# Refining a minibinder against a bacterial nucleotidyl transferase domain protein

The target was a bacterial polymerase nucleotidyl transferase domain-containing protein.

Target sequence: MKKTADRASIRKTLKKELPYLRDRYGVKRVALYGSFAKGRQTKASDVDVLVQLEKPIGLDFVELASYLEKALGRRVDLTTADTLRRSLKNPRYKHIAADIRQTLSYV

Starting binder sequence: SKEEYVIFKYVDIVAPGLLMEKDPKVFEKHLQGLYDFLLKRVKESGEPEKNKKFLDEQIKELSDKYKKLMQ

Predicted complex (target, then binder):
Amino acid sequence: MKKTADRASIRKTLKKELPYLRDRYGVKRVALYGSFAKGRQTKASDVDVLVQLEKPIGLDFVELASYLEKALGRRVDLTTADTLRRSLKNPRYKHIAADIRQTLSYV
Amino acid sequence: SKEEYVIFKYVDIVAPGLLMEKDPKVFEKHLQGLYDFLLKRVKESGEPEKNKKFLDEQIKELSDKYKKLMQ
């Protein structure tokens, strides 16, 4: 396999993709979180990605997730800055959201 | 659980756009698209039966909310 699964390779790909993501999906910023942000990823790890969107994109969000999976060659767990903010206020998910916030690493 | 949070957040992110759809047929098409995307992830998860139950609940909630808005 020519595509690597390390943190540096993932960040390089995301940085390369950012102009397209901005133009097509309104992505302002991209961050990693979870295992890839901590450098603790395994061969089975999803790439956990947060995007800051200029505006809601509806079902295009599903397309964005699929596009990133193809670009990174791995399953992507995609979220937005807005939903993270709402999750921090949700008693059911606030602890998961806090862990995500703690590990954010912007590209 | 992490898998439940994944389902929750995709629904949370996509729902505003879906709920604004004025054509019920287009709403159903988009809802099905979201469901199919999440169902694939559920089937590959560690607890597919439990996560499918949660997914079905979230999709039903969204569908019910749309019907209420269309009244």

All structures and binding outcomes here were predicted from models of the interface, not measured.

## Step 1: p.Tyr5Leu + p.Phe8Met

The starting binder served as the first template, the best design so far. In its first helix, Tyr5 hydrogen-bonded to target Ser87 and rested against Tyr93, Ile96 and Ile100, while Phe8 also met target Tyr93.

The variant was expected to be a much weaker binder and was discarded. Leu5 only grazed target Tyr93, and Met8 found no lasting partner, suggesting that this patch needed at least one of the rings.

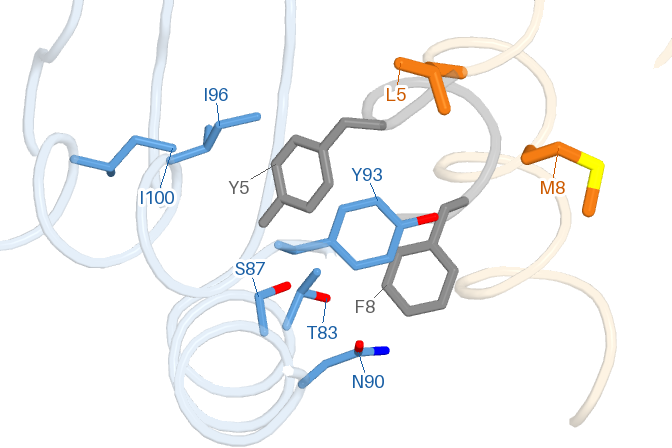
p.Tyr5Leu + p.Phe8Met near target Ser87, Tyr93 and Ile96, with old side chains gray, new ones orange and target residues blue. Only one of the repeated predictions is pictured each time, with dashes for its possible hydrogen bonds; some don't hold up in repeat predictions, and the text doesn't count them.

## Step 2: p.Glu4Trp + p.Lys9His

Binder Glu4 formed a salt bridge with target Arg92. Lys9 formed another with target Asp77, hydrogen-bonded to Tyr33 and touched Thr79.

The pair was computed to be highly unfavorable, so the template stood. Trp4 reached target Tyr93 and Ile96, and His9 engaged target Thr79 and Thr83, but these contacts apparently could not make up for two lost charge pairs.

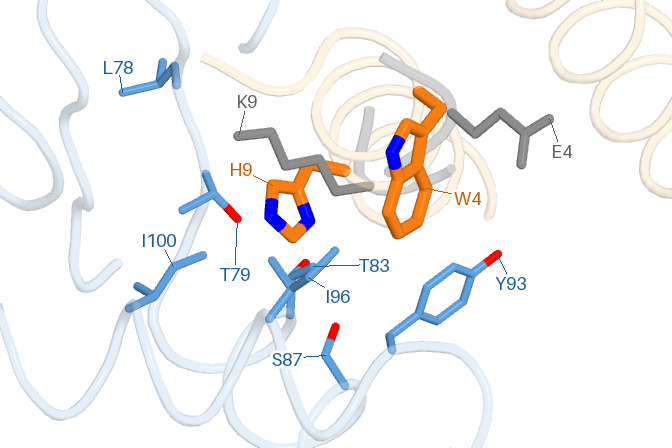
p.Glu4Trp + p.Lys9His with target Thr79, Thr83, Tyr93 and Ile96.

## Step 3: p.Pro16Ala + p.Leu31Lys

Neither Pro16, in the binder's first helix, nor Leu31, in its second, touched the target consistently.

Predicted to be very helpful, these replacements entered the template. Ala16 now met target Pro56 and binder Leu18 reached target Gly58, while Lys31 remained unengaged. Alanine suits a helix better than proline and may have let this segment settle against the target, although neither replacement was tested alone.

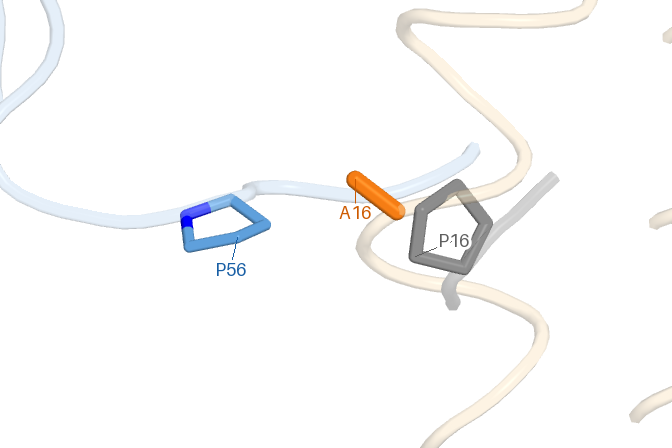
p.Pro16Ala beside target Pro56.

## Step 4: p.Leu18Tyr + p.Arg41Trp

Binder Leu18 lay against target Gly58, and Arg41, in the second helix, sat near the like charge of target Arg75.

The combination was computed to be unfavorable and was dropped. Tyr18 added a hydrogen bond to the backbone of target Leu59, but Trp41 made no stable contact, and binder Glu44 lost its salt bridge to target Arg75. Such losses perhaps outweighed any relief from repulsion.

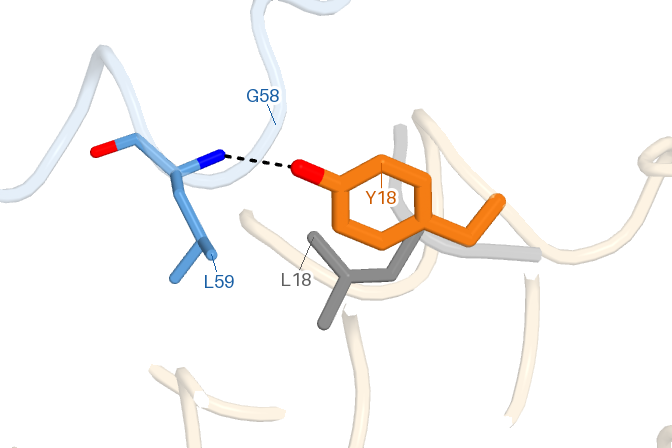
p.Leu18Tyr beside target Gly58 and Leu59.

## Step 5: p.Val14Gln

Val14, in the binder's first helix, nestled against target Gly58 and Phe61.

Glutamine was predicted to be harmful, and valine stayed. Gln14 hydrogen-bonded to the backbone of target Leu59 but gave up both original contacts. A polar bond seemed a poor exchange for compact nonpolar packing.

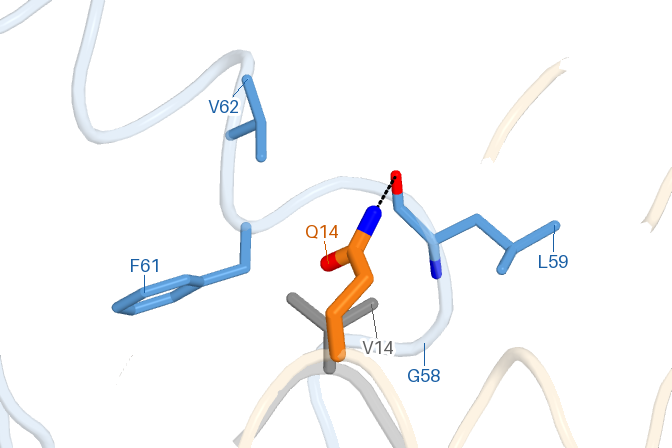
p.Val14Gln among target Gly58, Leu59 and Phe61.

## Step 6: p.Lys9Arg

In this template, Lys9 paired with target Asp77, touched Thr79 and hydrogen-bonded to the Leu78 backbone.

Arginine was predicted to be harmless, but brought no gain and was not adopted. Arg9 kept the backbone bond and traded the salt bridge for a hydrogen bond to target Thr79 and contact with Thr83. Binder Arg41 took over the pairing with target Asp77, possibly balancing the exchange.

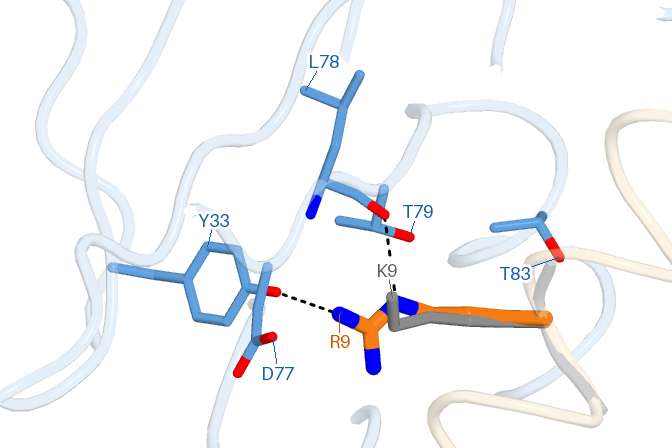
p.Lys9Arg with target Asp77, Leu78, Thr79 and Thr83.

## Step 7: p.Phe8Ile

The ring of binder Phe8 leaned on target Tyr93.

With isoleucine there, the design was expected to be a far weaker binder and was rejected. Ile8 still touched target Tyr93, yet binder Glu4, Lys9 and Asp12 each lost a polar interaction. The flat ring may have seated the helix in a way that a branched side chain could not.

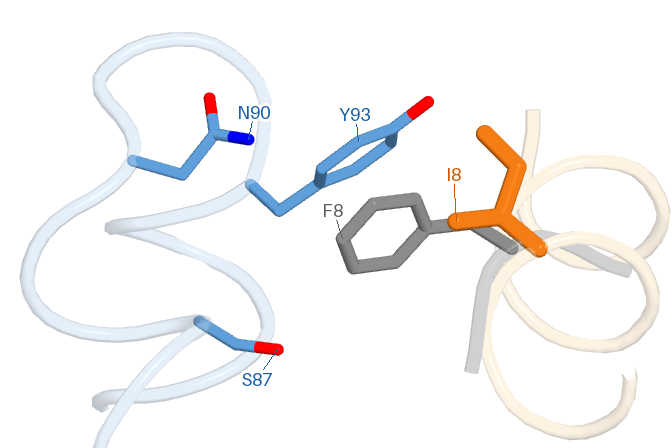
p.Phe8Ile near target Ser87, Asn90 and Tyr93.

## Step 8: p.Leu18Asn + p.Leu34Ile

Binder Leu18 covered target Gly58, whereas Leu34, in the second helix, only brushed target Leu59 and Val62.

Together the replacements were predicted to be very harmful, leaving the template unchanged. Asn18 lost its hold on the target, and Ile34 remained marginal. Lost nonpolar contact or a helix disturbed by isoleucine could each have contributed.

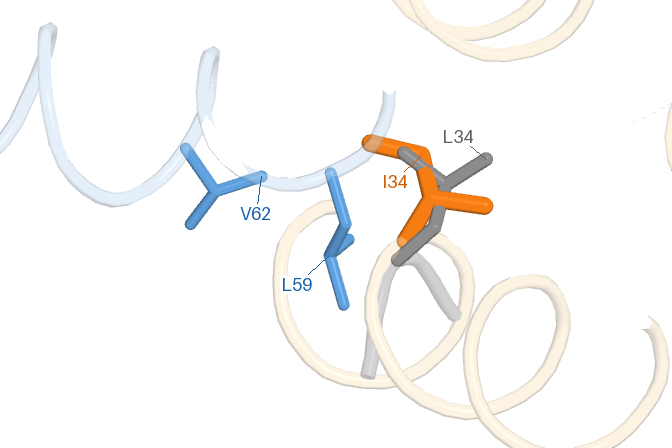
p.Leu34Ile near target Leu59 and Val62.

## Step 9: p.Val14Ala

This replacement shortened binder Val14, which contacted target Gly58 and Phe61.

It was computed to be strongly unfavorable and was set aside. Ala14 scarcely reached target Gly58 and no longer met Phe61. Taken with glutamine, the result suggested a need for a nonpolar side chain large enough to span both.

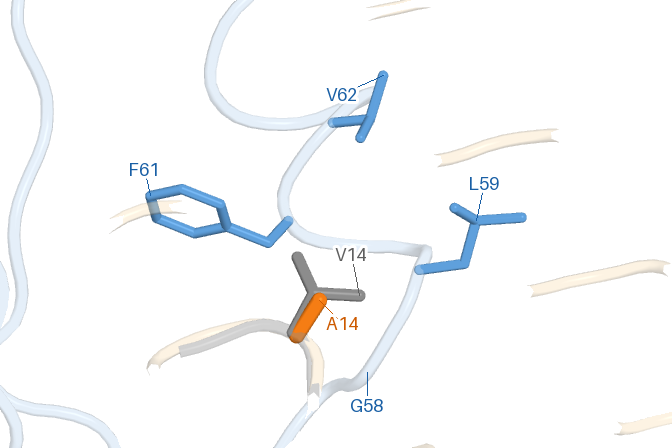
p.Val14Ala among target Gly58, Leu59 and Phe61.

## Step 10: p.Asp12Phe

On the binder's first helix, Asp12 hydrogen-bonded to target Thr83 and formed a salt bridge with Arg86.

The phenylalanine variant was expected to be a much weaker binder, so aspartate remained. Phe12 lay against target Arg86 but could supply neither polar interaction, which probably accounted for the penalty.

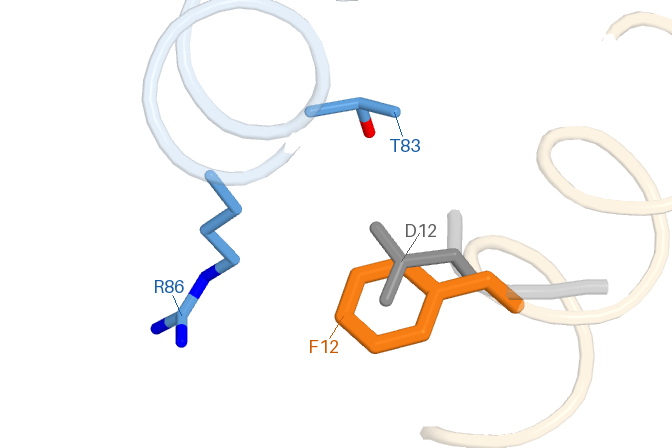
p.Asp12Phe beside target Thr83 and Arg86.

## Step 11: p.Ile13Ala

Ile13, also on the binder's first helix, touched target Phe61, Thr79, Thr80 and Thr83.

The alanine variant was expected to be a stronger binder and became the template. Ala13 retained only target Phe61, but binder Val6 gained contact with target Asp77, and Lys9 reached target Tyr33 and Thr83 while releasing its backbone bond. Removing bulk may have let the neighbors fit better, so a residue with many contacts was not necessarily the best choice.

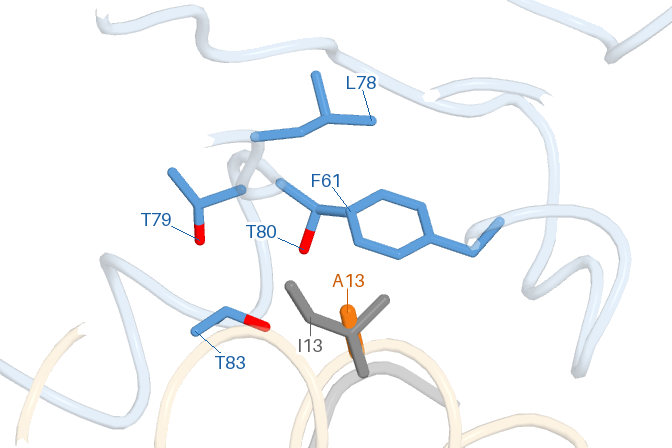
p.Ile13Ala facing target Phe61, Thr79, Thr80 and Thr83.

## Step 12: p.Ala16Gln + p.Lys29Glu

Binder Ala16 touched target Pro56, while Lys29, in the second helix, had no regular target partner.

The pair was computed to be neutral and was not carried forward. Gln16 kept target Pro56 and added Arg86, and Glu29 stayed unengaged. Binder Glu3 also paired with target Arg75, but the extra contacts brought no predicted benefit.

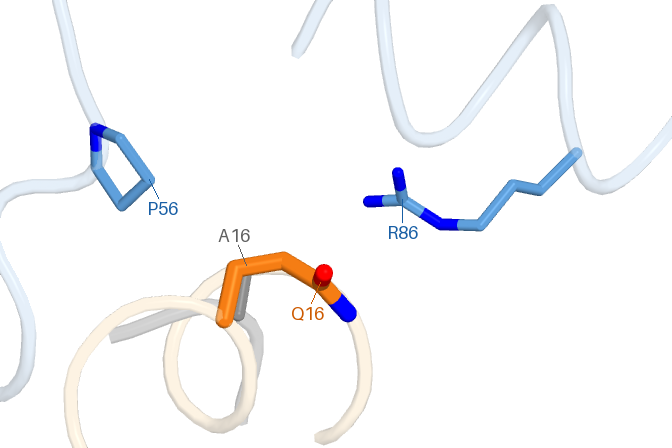
p.Ala16Gln with target Pro56 and Arg86.

## Step 13: p.Leu18Phe

Binder Leu18, still resting on target Gly58, was now replaced alone.

Phenylalanine was predicted to be harmful, and leucine was retained. Phe18 made no persistent contact, and binder Val6 parted from target Asp77. The rigid ring presumably fitted this target loop less well than leucine did.

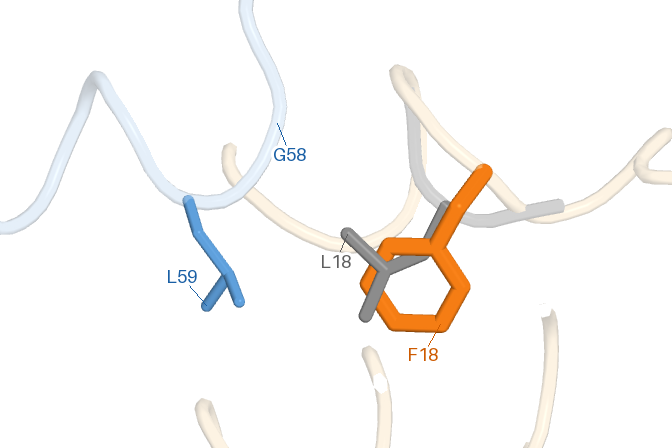
p.Leu18Phe near target Gly58 and Leu59.

## Step 14: p.Glu4Arg + p.Leu18Phe

Binder Glu4 was paired with target Arg92, and Leu18 sat against target Gly58.

Computed to be unfavorable, the combination was discarded. Arg4 lost the salt bridge and merely skimmed target Tyr93, while Phe18 again lacked a partner. Because p.Leu18Phe alone carried a comparable predicted penalty, the cost of reversing the charge remained uncertain.

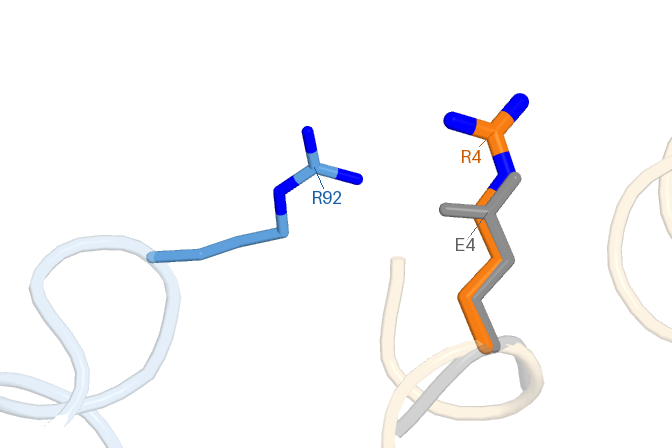
p.Glu4Arg near target Arg92.

## Step 15: p.Ala16Trp + p.Leu34Ile

Binder Ala16 met target Pro56, and Leu34 lay at the fringe of target Leu59 and Val62.

This pair was predicted to be very harmful and was rejected. Trp16 touched target Pro56 and Arg86, as glutamine had, and Ile34 stayed peripheral, so the contacts explained little. Both steps containing Ile34 fared very poorly, casting suspicion on it without isolating it.

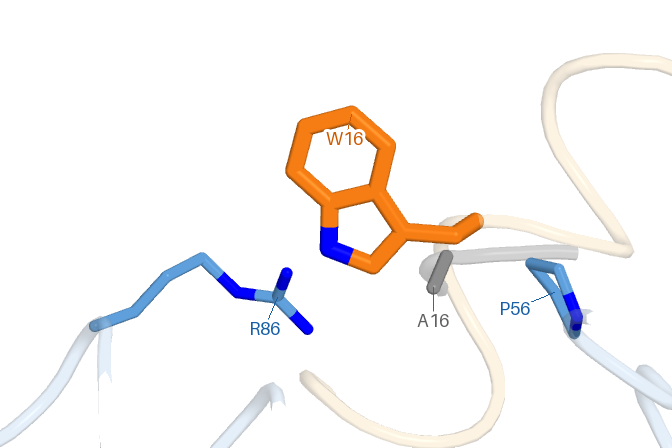
p.Ala16Trp with target Pro56 and Arg86.

## Step 16: p.His30Trp

From the binder's second helix, His30 rested against target Leu59.

Tryptophan was expected to give a weaker binder, and the template kept histidine. Trp30 touched the same residue and no other contact changed, leaving the reason unclear.

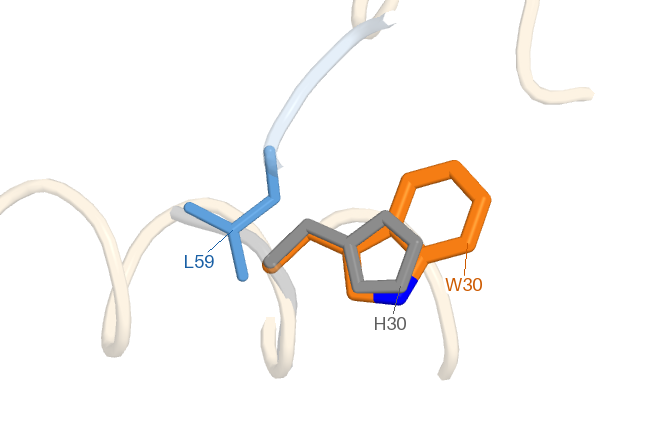
p.His30Trp beside target Leu59.

## Step 17: p.Val6Lys + p.Glu44Gln

Binder Val6 touched target Asp77, and Glu44 formed a salt bridge with target Arg75.

The replacements were predicted to be harmless but no improvement, so the template stood. Lys6 added a salt bridge to target Asp46, while Gln44 held target Arg75 through a hydrogen bond instead. The charge pair gained may have offset the one lost.

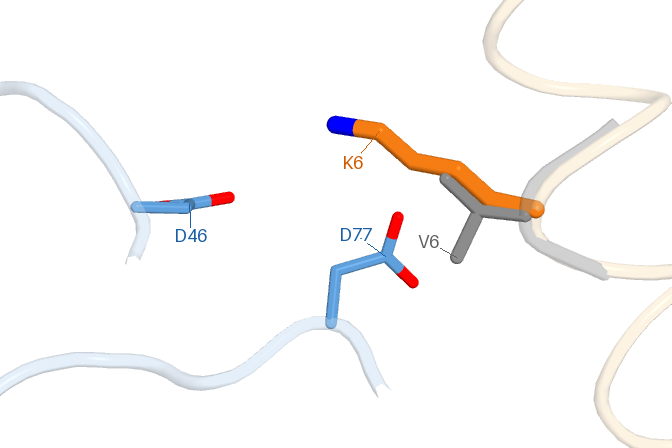
p.Val6Lys with target Asp46 and Asp77.

## Step 18: p.Asp12Val + p.Leu18Pro

Binder Asp12 engaged target Thr83 and Arg86 through both packing and polar bonds, and Leu18 contacted target Gly58.

The variant was computed to be highly unfavorable and was dropped. Val12 kept only its packing against target Thr83, although Pro18 still met target Gly58. Losing aspartate's polar bonds was a likely cause, as in step 10, but proline may also have strained the helix.

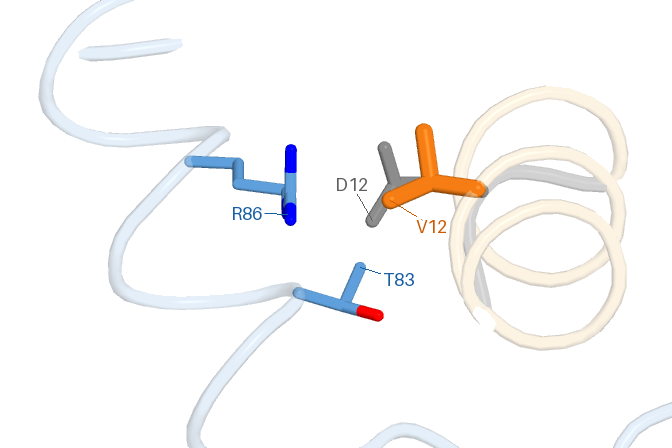
p.Asp12Val beside target Thr83 and Arg86.

## The final design and what the target favored

The best design was the template from step 11, carrying p.Ile13Ala + p.Pro16Ala + p.Leu31Lys. It was expected to be a much stronger binder than the starting design, and its interface was modelled with confidence.

Final binder sequence: SKEEYVIFKYVDAVAAGLLMEKDPKVFEKHKQGLYDFLLKRVKESGEPEKNKKFLDEQIKELSDKYKKLMQ

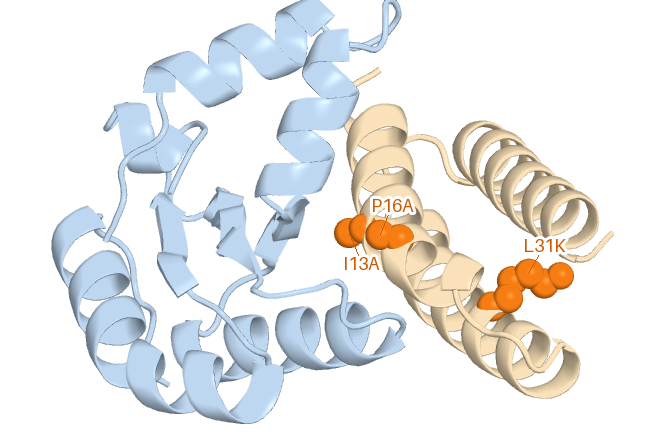
The final complex, with the target pale blue, the binder pale orange and side chains that differ from the start as orange spheres.

The predictions favored an interface carried mainly by the binder's first helix. Aromatic Tyr5 and Phe8 covered the patch around target Tyr93. Acidic Asp12 served target Thr83 and Arg86, and either lysine or arginine suited position 9, near target Asp77. Binder Glu4 complemented target Arg92, though its contribution was never isolated.

Around target Pro56, Gly58 and Phe61, the models preferred carefully sized nonpolar residues: alanine at binder positions 13 and 16, valine at 14 and leucine at 18. Ala16 arrived together with Lys31, and glutamine also appeared tolerable at 16. The second helix added His30 against target Leu59, and Arg41 and Glu44 opposite target Glu69 and Arg75. Binder Tyr10 and Phe37 also made contacts but were never varied.

The predictions argued against removing the ring at binder position 8 or the charge at 12, making 14 smaller or polar, and placing aromatics at 18 or tryptophan at 30. Isoleucine at 34 was suspect. Overall, they favored side chains that fitted their surroundings over those that simply added contacts.